Changes to a minibinder against a fascin domain protein

The target was a fascin domain protein from Eubacteriales.

Target sequence: MSFMGARVVVKASNGEYLCIKESDALLTSGMYDETRNDIIFTVPAALSGAYIQTHTRDLLSIADDGLLRIKSNKESITNNETFDFICLGMNKVAIRAHNGKFVSYQKDNNRKLYAASDTIGPNEVFEVIVIFR

Starting binder sequence: MKKLAEEFLNKQKISPKVREAIKKAIEEAAKRMAARGSNSDDEYGLILLFELHEYFEKLEEEYRKEVKKVLKKMQKYISKKKGLSASVIIR

In silico complex, binder last:
Amino acid sequence: MSFMGARVVVKASNGEYLCIKESDALLTSGMYDETRNDIIFTVPAALSGAYIQTHTRDLLSIADDGLLRIKSNKESITNNETFDFICLGMNKVAIRAHNGKFVSYQKDNNRKLYAASDTIGPNEVFEVIVIFR
Amino acid sequence: MKKLAEEFLNKQKISPKVREAIKKAIEEAAKRMAARGSNSDDEYGLILLFELHEYFEKLEEEYRKEVKKVLKKMQKYISKKKGLSASVIIR
Repeated sequence: MSFMGARVVVKASNGEYLCIKESDALLTSGMYDETRNDIIFTVPAALSGAYIQTHTRDLLSIADDGLLRIKSNKESITNNETFDFICLGMNKVAIRAHNGKFVSYQKDNNRKLYAASDTIGPNEVFEVIVIFR
Repeated sequence: MKKLAEEFLNKQKISPKVREAIKKAIEEAAKRMAARGSNSDDEYGLILLFELHEYFEKLEEEYRKEVKKVLKKMQKYISKKKGLSASVIIR
């Protein structure tokens, strides 16, 4: 997978940022810091069927149960790595995975995300913030 | 939203390369909107930010200061005219 698209951070409605830790995609309670690469993703302008690339050049993916996780760029790409960004206004989006479900965060300390919701409520709304250097 | 971005661009005194990058971003965003069958100003605005990122990344380092200034001005102009707020981080 070659690098393509805009560099963004993805902020949940609770103010936390999507980040990566090893093979996990998690929300972080830490403040944005321009030295933090673990919260920076690359997303193509098409916004449909889009790969979401991590700073390590791996891809966000969904597991069979909808868990959002990291797929190594050395593995074969499947439909599980494609997402649709649904524009909700003012740079807010819902993110729909290939399983047809919206990416949602849980409010517990796990900070994990699942493509598990059929509806768009507060836990399914994210702000996509484009980073210009 | 396209017309608003074009109006903004026509008012700017900027390097030809920066002007061309913005022109291409505006045009490419419009092509993406047509392919999507969409007329949403919010959707155009988001896609335009992505295209601006792509075209600005192609510019030589010497343009980075100018790019940052014009992007901030563009955000202000569009927000004022539409009453919209777009989220960007400029370094």

Every structure and every effect on binding reported here came from computation, not from experiment.

The first trial changed the binder's Asp42Ser and Glu43Asp, and the prediction was weaker binding. Both changes shortened side chains in helix 3. Asp42 had rested against the target's Gly89, which serine hardly reached, while Asp43 kept the contact with target Cys87. Lost reach may have mattered, but the two changes were not separated.

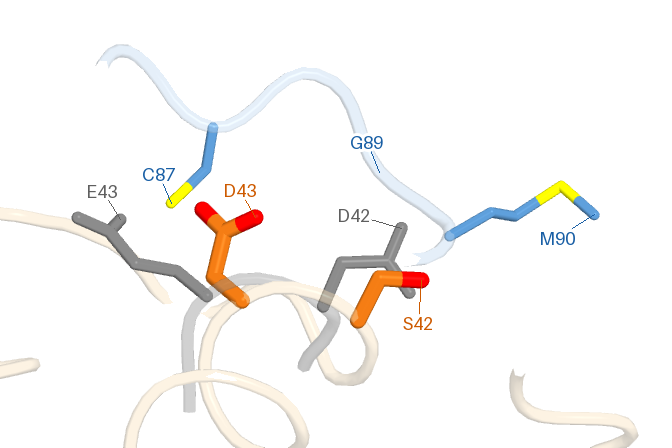
Asp42Ser and Glu43Asp beside target Cys87, Gly89 and Met90, with old side chains in gray, new ones in orange and target residues in blue. Here and below, any dashes link polar atoms that lie close in one sampled model; some don't hold up in repeat predictions, and the text doesn't count them.

The computed call for Asp42Glu with Leu52Lys was a large loss. In the parent sequence, these helix 3 positions had met the target's Gly89 and Phe132, respectively. The variant could not be placed reliably on the target, so its contacts were unknown. A charged lysine would plausibly be a poor substitute for leucine against an aromatic ring.

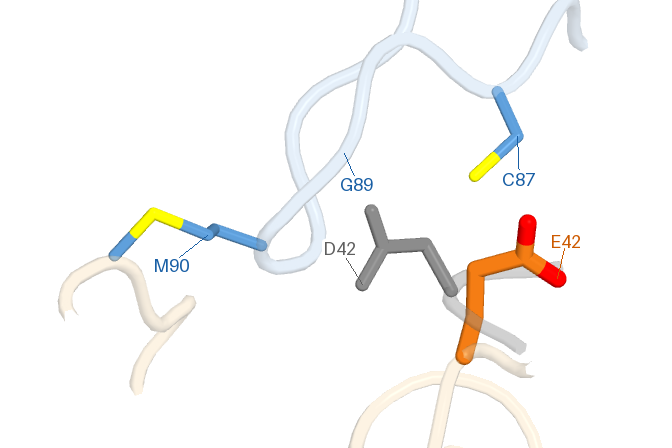
Asp42Glu near target Cys87, Gly89 and Met90, with the variant laid onto the earlier design's pose.

As for Ile47Tyr with Phe56Leu, the modelled binder bound about as well as before. Ile47 had touched the target's Leu47, and the larger tyrosine spread to Ala45 and Ala46 as well. Leu56 kept the nonpolar contact with target Phe132 that phenylalanine had made. The wider footprint brought no net benefit, and the parent sequence was kept.

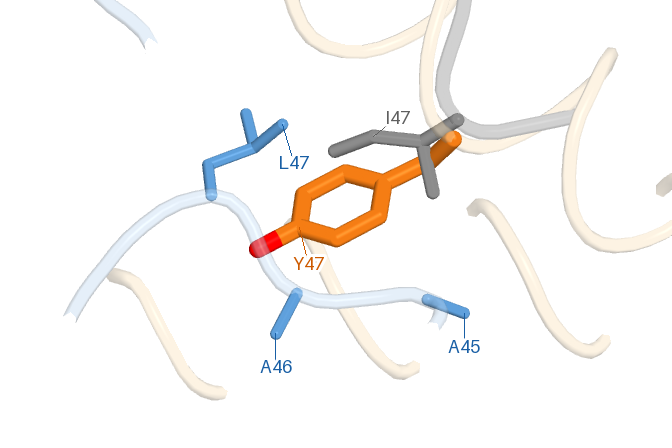
Ile47Tyr beside target Ala45, Ala46 and Leu47.

Bearing Glu43Asp and Val88Glu, the binder was predicted to bind less strongly. Asp43 only grazed the target's Cys87. Val88, in the binder's tail, had lain against target Phe132, whereas glutamate left the ring and merely brushed Asn91 and Ile129. The binder's Leu49 and Leu52 also lost Phe132, so poorer nonpolar cover of that ring was a possible cause.

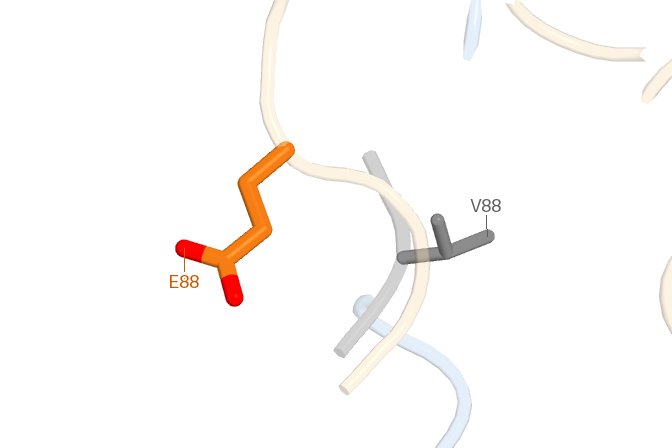
Val88Glu, with the old binder laid onto the new pose and no target residue close enough to be drawn.

Once Glu51Pro and Arg64Gln were in the sequence, predicted affinity was much lower. Glu51 had contacted the target's Ala45, but proline made no lasting contact. Position 64, in helix 4, only skimmed target Arg133 before and after. Proline lacks the backbone hydrogen needed in the middle of a helix and may have distorted helix 3. The binder's Arg36 also lost its hydrogen bond to target Ser48.

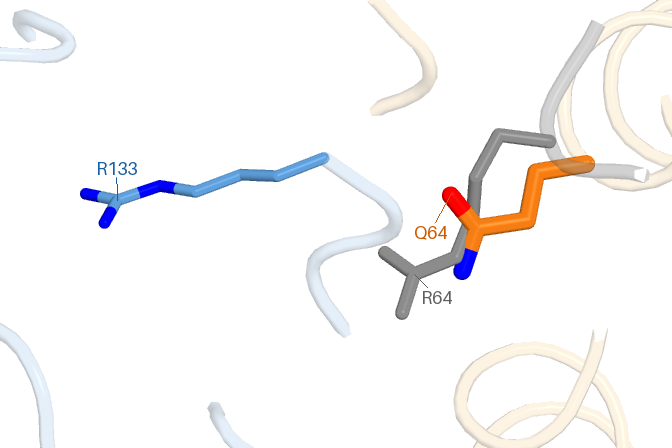
Arg64Gln beside target Arg133.

Phe50Leu with Glu51Lys was computed to be favorable for binding. Phe50, in helix 3, had covered a broad nonpolar patch of the target: Ala6, Val8, Val43, Pro44, Ala45, Leu47, Val128 and Val130. Leucine kept only Ala6, Val43 and Ala45, and Lys51 met Ala45 as glutamate had. The binder's Arg32 gained a hydrogen bond to the Ala45 backbone, while Arg36 lost one to Ala46. The contacts did not readily explain the gain, though a smaller side chain may have let the helix settle better. Both changes entered the parent sequence.

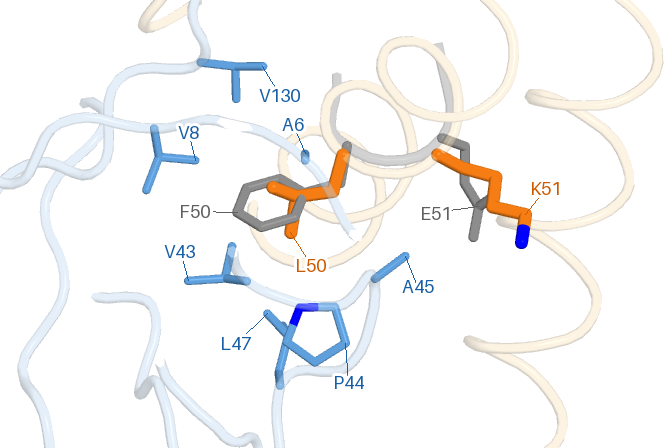
Phe50Leu and Glu51Lys at the patch formed by target Ala6, Val8, Val43, Pro44, Ala45, Leu47 and Val130.

The next trial suggested that Leu52Tyr with Leu71Met would greatly weaken binding. The leucines, from helices 3 and 4, had both pressed against the target's Phe132, and so did their replacements. However, the binder's Lys68 lost its hold on target Arg133, and Ser85 lost a backbone hydrogen bond to target Asn91. Bulkier or longer side chains around the ring may have displaced these neighbors.

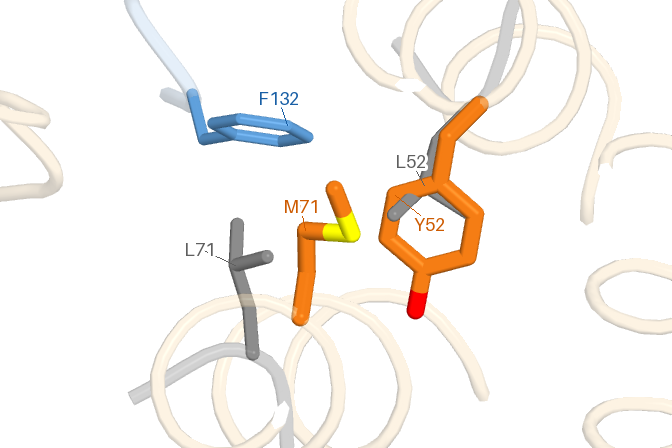
Leu52Tyr and Leu71Met around target Phe132.

For Arg36Phe with Ile89Leu, the predicted result was a large loss. Arg36, in helix 2, had hydrogen-bonded to the target's Ser48, which phenylalanine could not do, although it touched Ala46 and Leu47. Ile89, in the tail, had lain against target Tyr32, Ile129 and Ile131 while pairing its backbone with Val130 and Phe132. Leucine moved to Met90 and Asn91 and kept only the Val130 pairing. Isoleucine favors an extended backbone more than leucine does, which might explain the slip, but either change could have been costly.

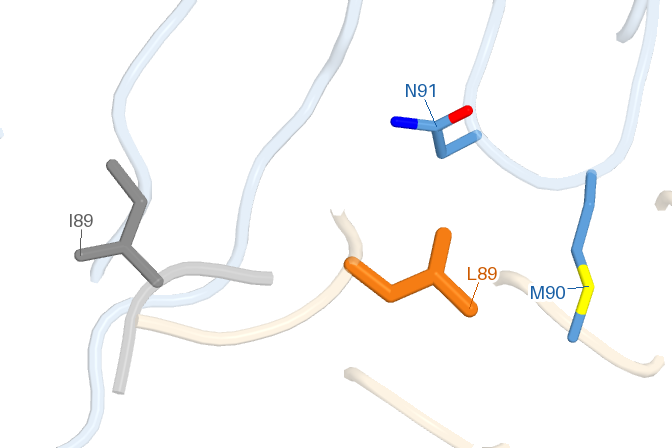
Ile89Leu near target Met90 and Asn91, with the old binder laid onto the new pose.

With Asp42Glu and Glu57Gln, the binder was expected to bind about as well as before. Glu42 reached the target's Gly89 and Met90, which aspartate had only brushed, while Gln57 loosened the contact with target Arg7 and gave up the complementary charge. These effects may have cancelled, and neither change was kept. That Glu42 was tolerated here pointed to Leu52Lys as the likelier cause of the second trial's loss.

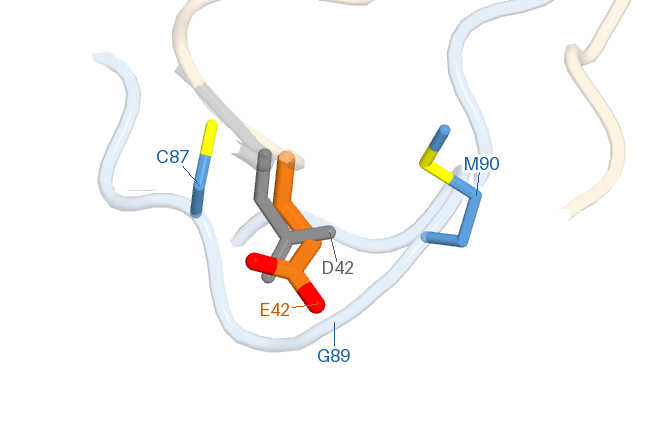
Asp42Glu beside target Cys87, Gly89 and Met90.

Carrying Glu54Tyr and Lys58Trp, the binder bound less strongly in the model. Glu54 had rested on the target's Gly5, and Lys58 had grazed Met4. Neither aromatic replacement found a stable contact, and the binder's Lys68 lost its hydrogen bond to the target's Arg133 backbone. This edge of the site seemed to offer the large rings no pocket.

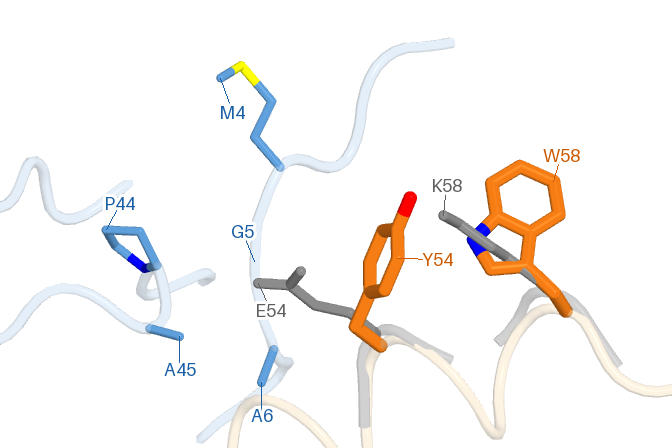
Glu54Tyr and Lys58Trp near target Met4, Gly5 and Ala6.

After His53Val and Ser85Thr, computed affinity was lower. His53, in helix 3, had contacted the target's Ala6, Arg7, Val130 and Phe132 and hydrogen-bonded to the Ile131 backbone. Valine kept the nonpolar contacts but lost Arg7 and the hydrogen bond. In the tail, Thr85 lost serine's hydrogen bonds to target Asn91. Polar anchoring was thus reduced at both sites, and either could have contributed.

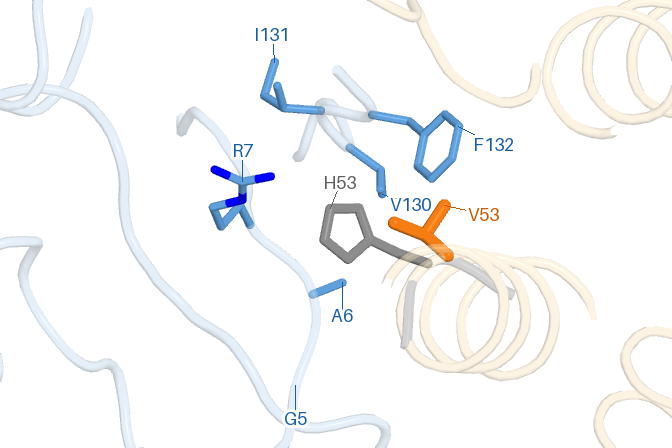
His53Val among target Ala6, Arg7, Val130, Ile131 and Phe132.

Leu50Ile with His53Lys was predicted to be unfavorable for binding. Isoleucine kept leucine's contacts and added the target's Gly5 and Pro44. Lysine preserved the hydrogen bond to the Ile131 backbone but brought a positive charge close to target Arg7. That repulsion, or the poorer fit of a branched isoleucine in a helix, may have outweighed the added contact.

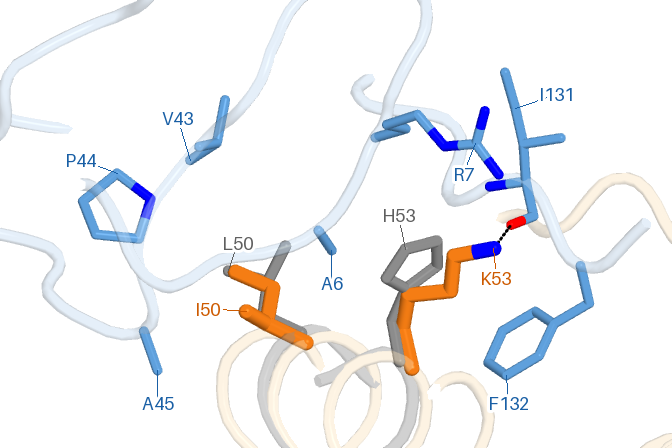
His53Lys and Leu50Ile beside target Ala6, Arg7, Val43, Pro44, Ala45, Ile131 and Phe132.

The modelling indicated that Asp42Asn with His53Tyr would weaken binding. Asn42 settled against the target's Gly89, which aspartate had only skimmed. Tyr53 retained histidine's neighbors and added target Gly5, but lost the hydrogen bond to Ile131. The binder's Ser85 and Ser87 also lost backbone hydrogen bonds to target Asn91 and Val130, so the larger ring may have unsettled the tail.

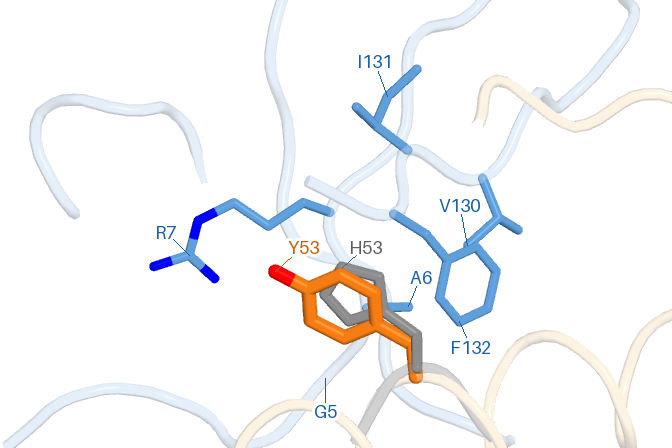
His53Tyr among target Gly5, Ala6, Arg7, Val130, Ile131 and Phe132.

The computed verdict on Leu49Phe with Glu54Gln was a loss. Leu49, in helix 3, had lightly touched the target's Val130 and Phe132, and phenylalanine brushed only Val130. Gln54 met target Gly5 as glutamate had. These small differences explained little, although the binder's Leu52 also lost target Phe132, and Phe56 lost Arg133.

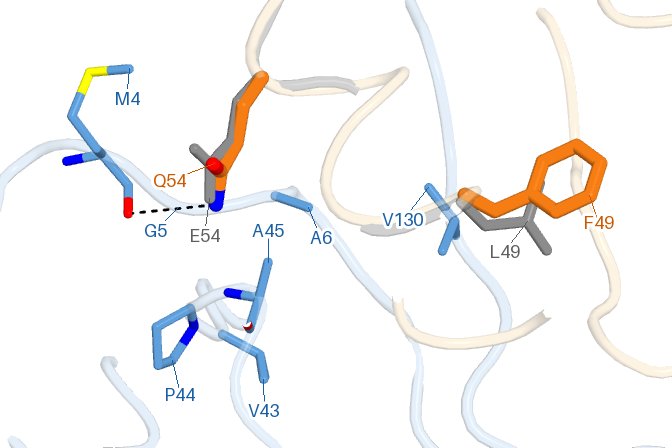
Glu54Gln and Leu49Phe near target Gly5, Ala6, Val43 and Val130.

As for His53Ala with Glu54Ile, predicted binding was essentially unchanged. Alanine gave up the hydrogen bond to the target's Ile131 and hardly reached Ala6, Val130 or Phe132. Isoleucine extended position 54's contact from target Gly5 to Met4 and Ala6. This new nonpolar contact may have offset the loss of histidine, which was evidently not indispensable. The parent sequence stayed as it was.

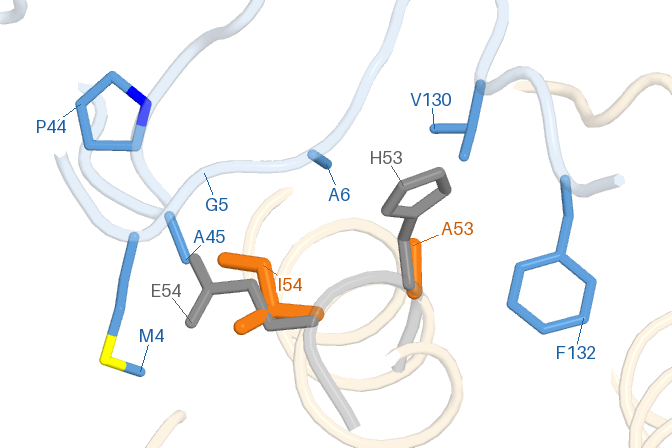
His53Ala and Glu54Ile near target Met4, Gly5, Ala6, Val130 and Phe132.

Bearing Arg36Asn and Lys68Met, the binder was computed to bind far less strongly. Arg36 had reached the target's Leu47 and Ser48, but the shorter asparagine held no contact. Lys68, in helix 4, had hydrogen-bonded to the target's Arg133 backbone, whereas methionine lay against Phe132 instead. Losing polar anchors on opposite sides of the site was a plausible cause.

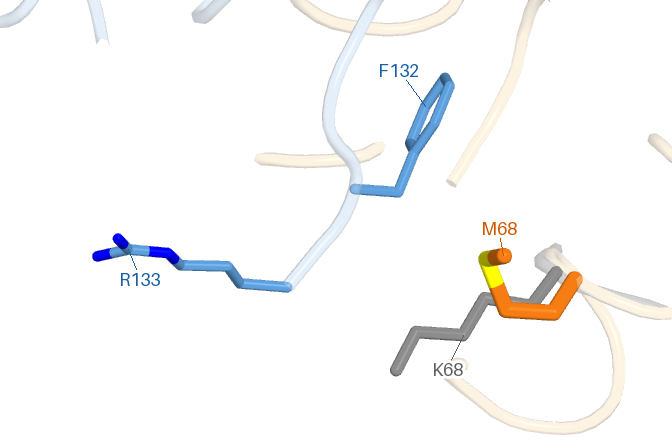
Lys68Met beside target Phe132 and Arg133.

Once Arg32Met and Leu71Arg were in place, expected affinity was much lower. Methionine, in helix 2, touched the target's Ala45 and Ala46 but could not replace arginine's hydrogen bond to the Ala45 backbone. Arg71 still met target Phe132, but put a charge where leucine had offered a nonpolar surface. That mismatch may have mattered, and the tail also lost hydrogen bonds to target Asn91 and Glu127.

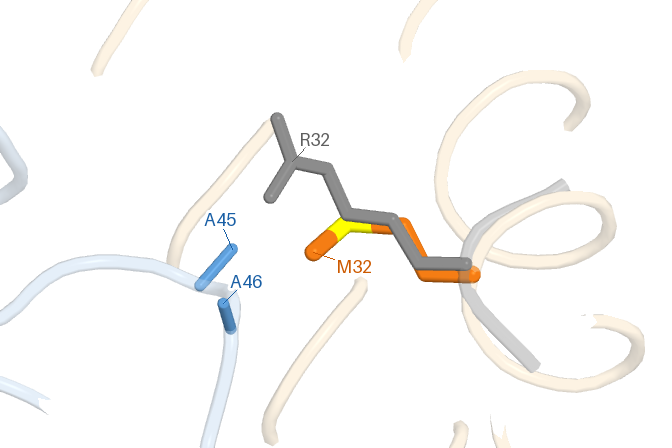
Arg32Met beside target Ala45 and Ala46.

Asp42Pro with Gly45Val was predicted to be favorable for binding. Asp42 had only grazed the target, and Gly45 had made no lasting contact. Proline now sat against target Gly89 and Met90, and valine also met Met90. The binder's Leu49 and Leu50 gained contact with target Phe132 and Val130, respectively. Nonpolar cover of Met90 probably helped, and proline is easier to accommodate near the start of a helix than in its middle. Both changes were kept, with their separate effects unknown.

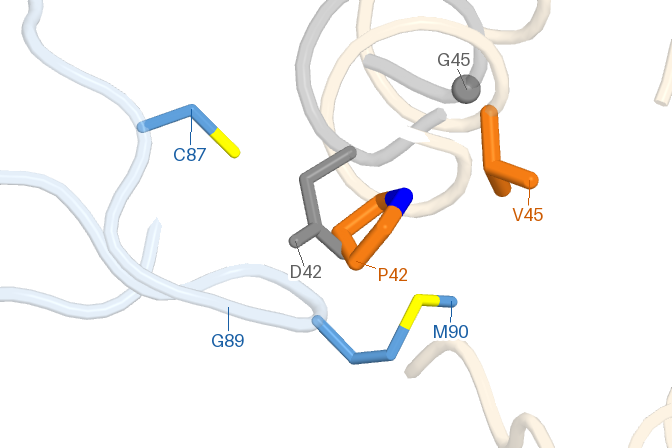
Asp42Pro and Gly45Val beside target Cys87, Gly89 and Met90.

The best design combined Asp42Pro, Gly45Val, Phe50Leu and Glu51Lys. It was predicted to bind far better than the starting binder, and its interface was modelled with confidence.

Final binder sequence: MKKLAEEFLNKQKISPKVREAIKKAIEEAAKRMAARGSNSDPEYVLILLLKLHEYFEKLEEEYRKEVKKVLKKMQKYISKKKGLSASVIIR

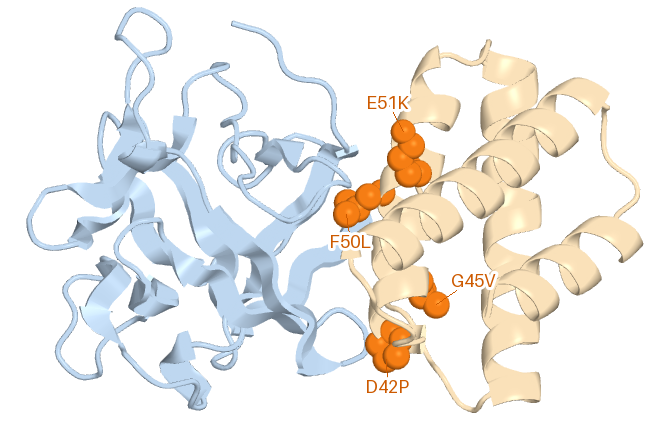
The whole final complex, with the target in pale blue, the binder in pale orange and the side chains that differ from the start as orange spheres.

Because every trial paired changes, the preferences at single positions remained inferences. The predictions favored a largely nonpolar face on binder helix 3, with proline at 42 and valine at 45 against target Met90, and leucine at 50, alongside Lys51, over target Ala6, Ala45, Leu47 and Val130. They also favored enclosing target Phe132 with leucines at binder positions 49, 52 and 71, plus phenylalanine or possibly leucine at 56.

Around that core, the predictions favored long basic side chains at binder positions 32, 36 and 68, reaching target Ala45, Ser48 and Arg133, respectively. Histidine suited binder position 53, where it could hydrogen-bond to the target backbone, with Glu57 opposite target Arg7. In the tail, the best design kept Ile89 paired with target Val130 and Phe132, and Arg91 in a salt bridge with target Glu34.

The predictions argued against new charges at the nonpolar positions around target Phe132, a positive charge beside target Arg7, proline in the middle of helix 3, large aromatics at binder positions 49, 52, 53, 54 and 58, and changes that disturbed the tail's backbone pairing. Touching more of the target was not in itself enough to improve predicted binding.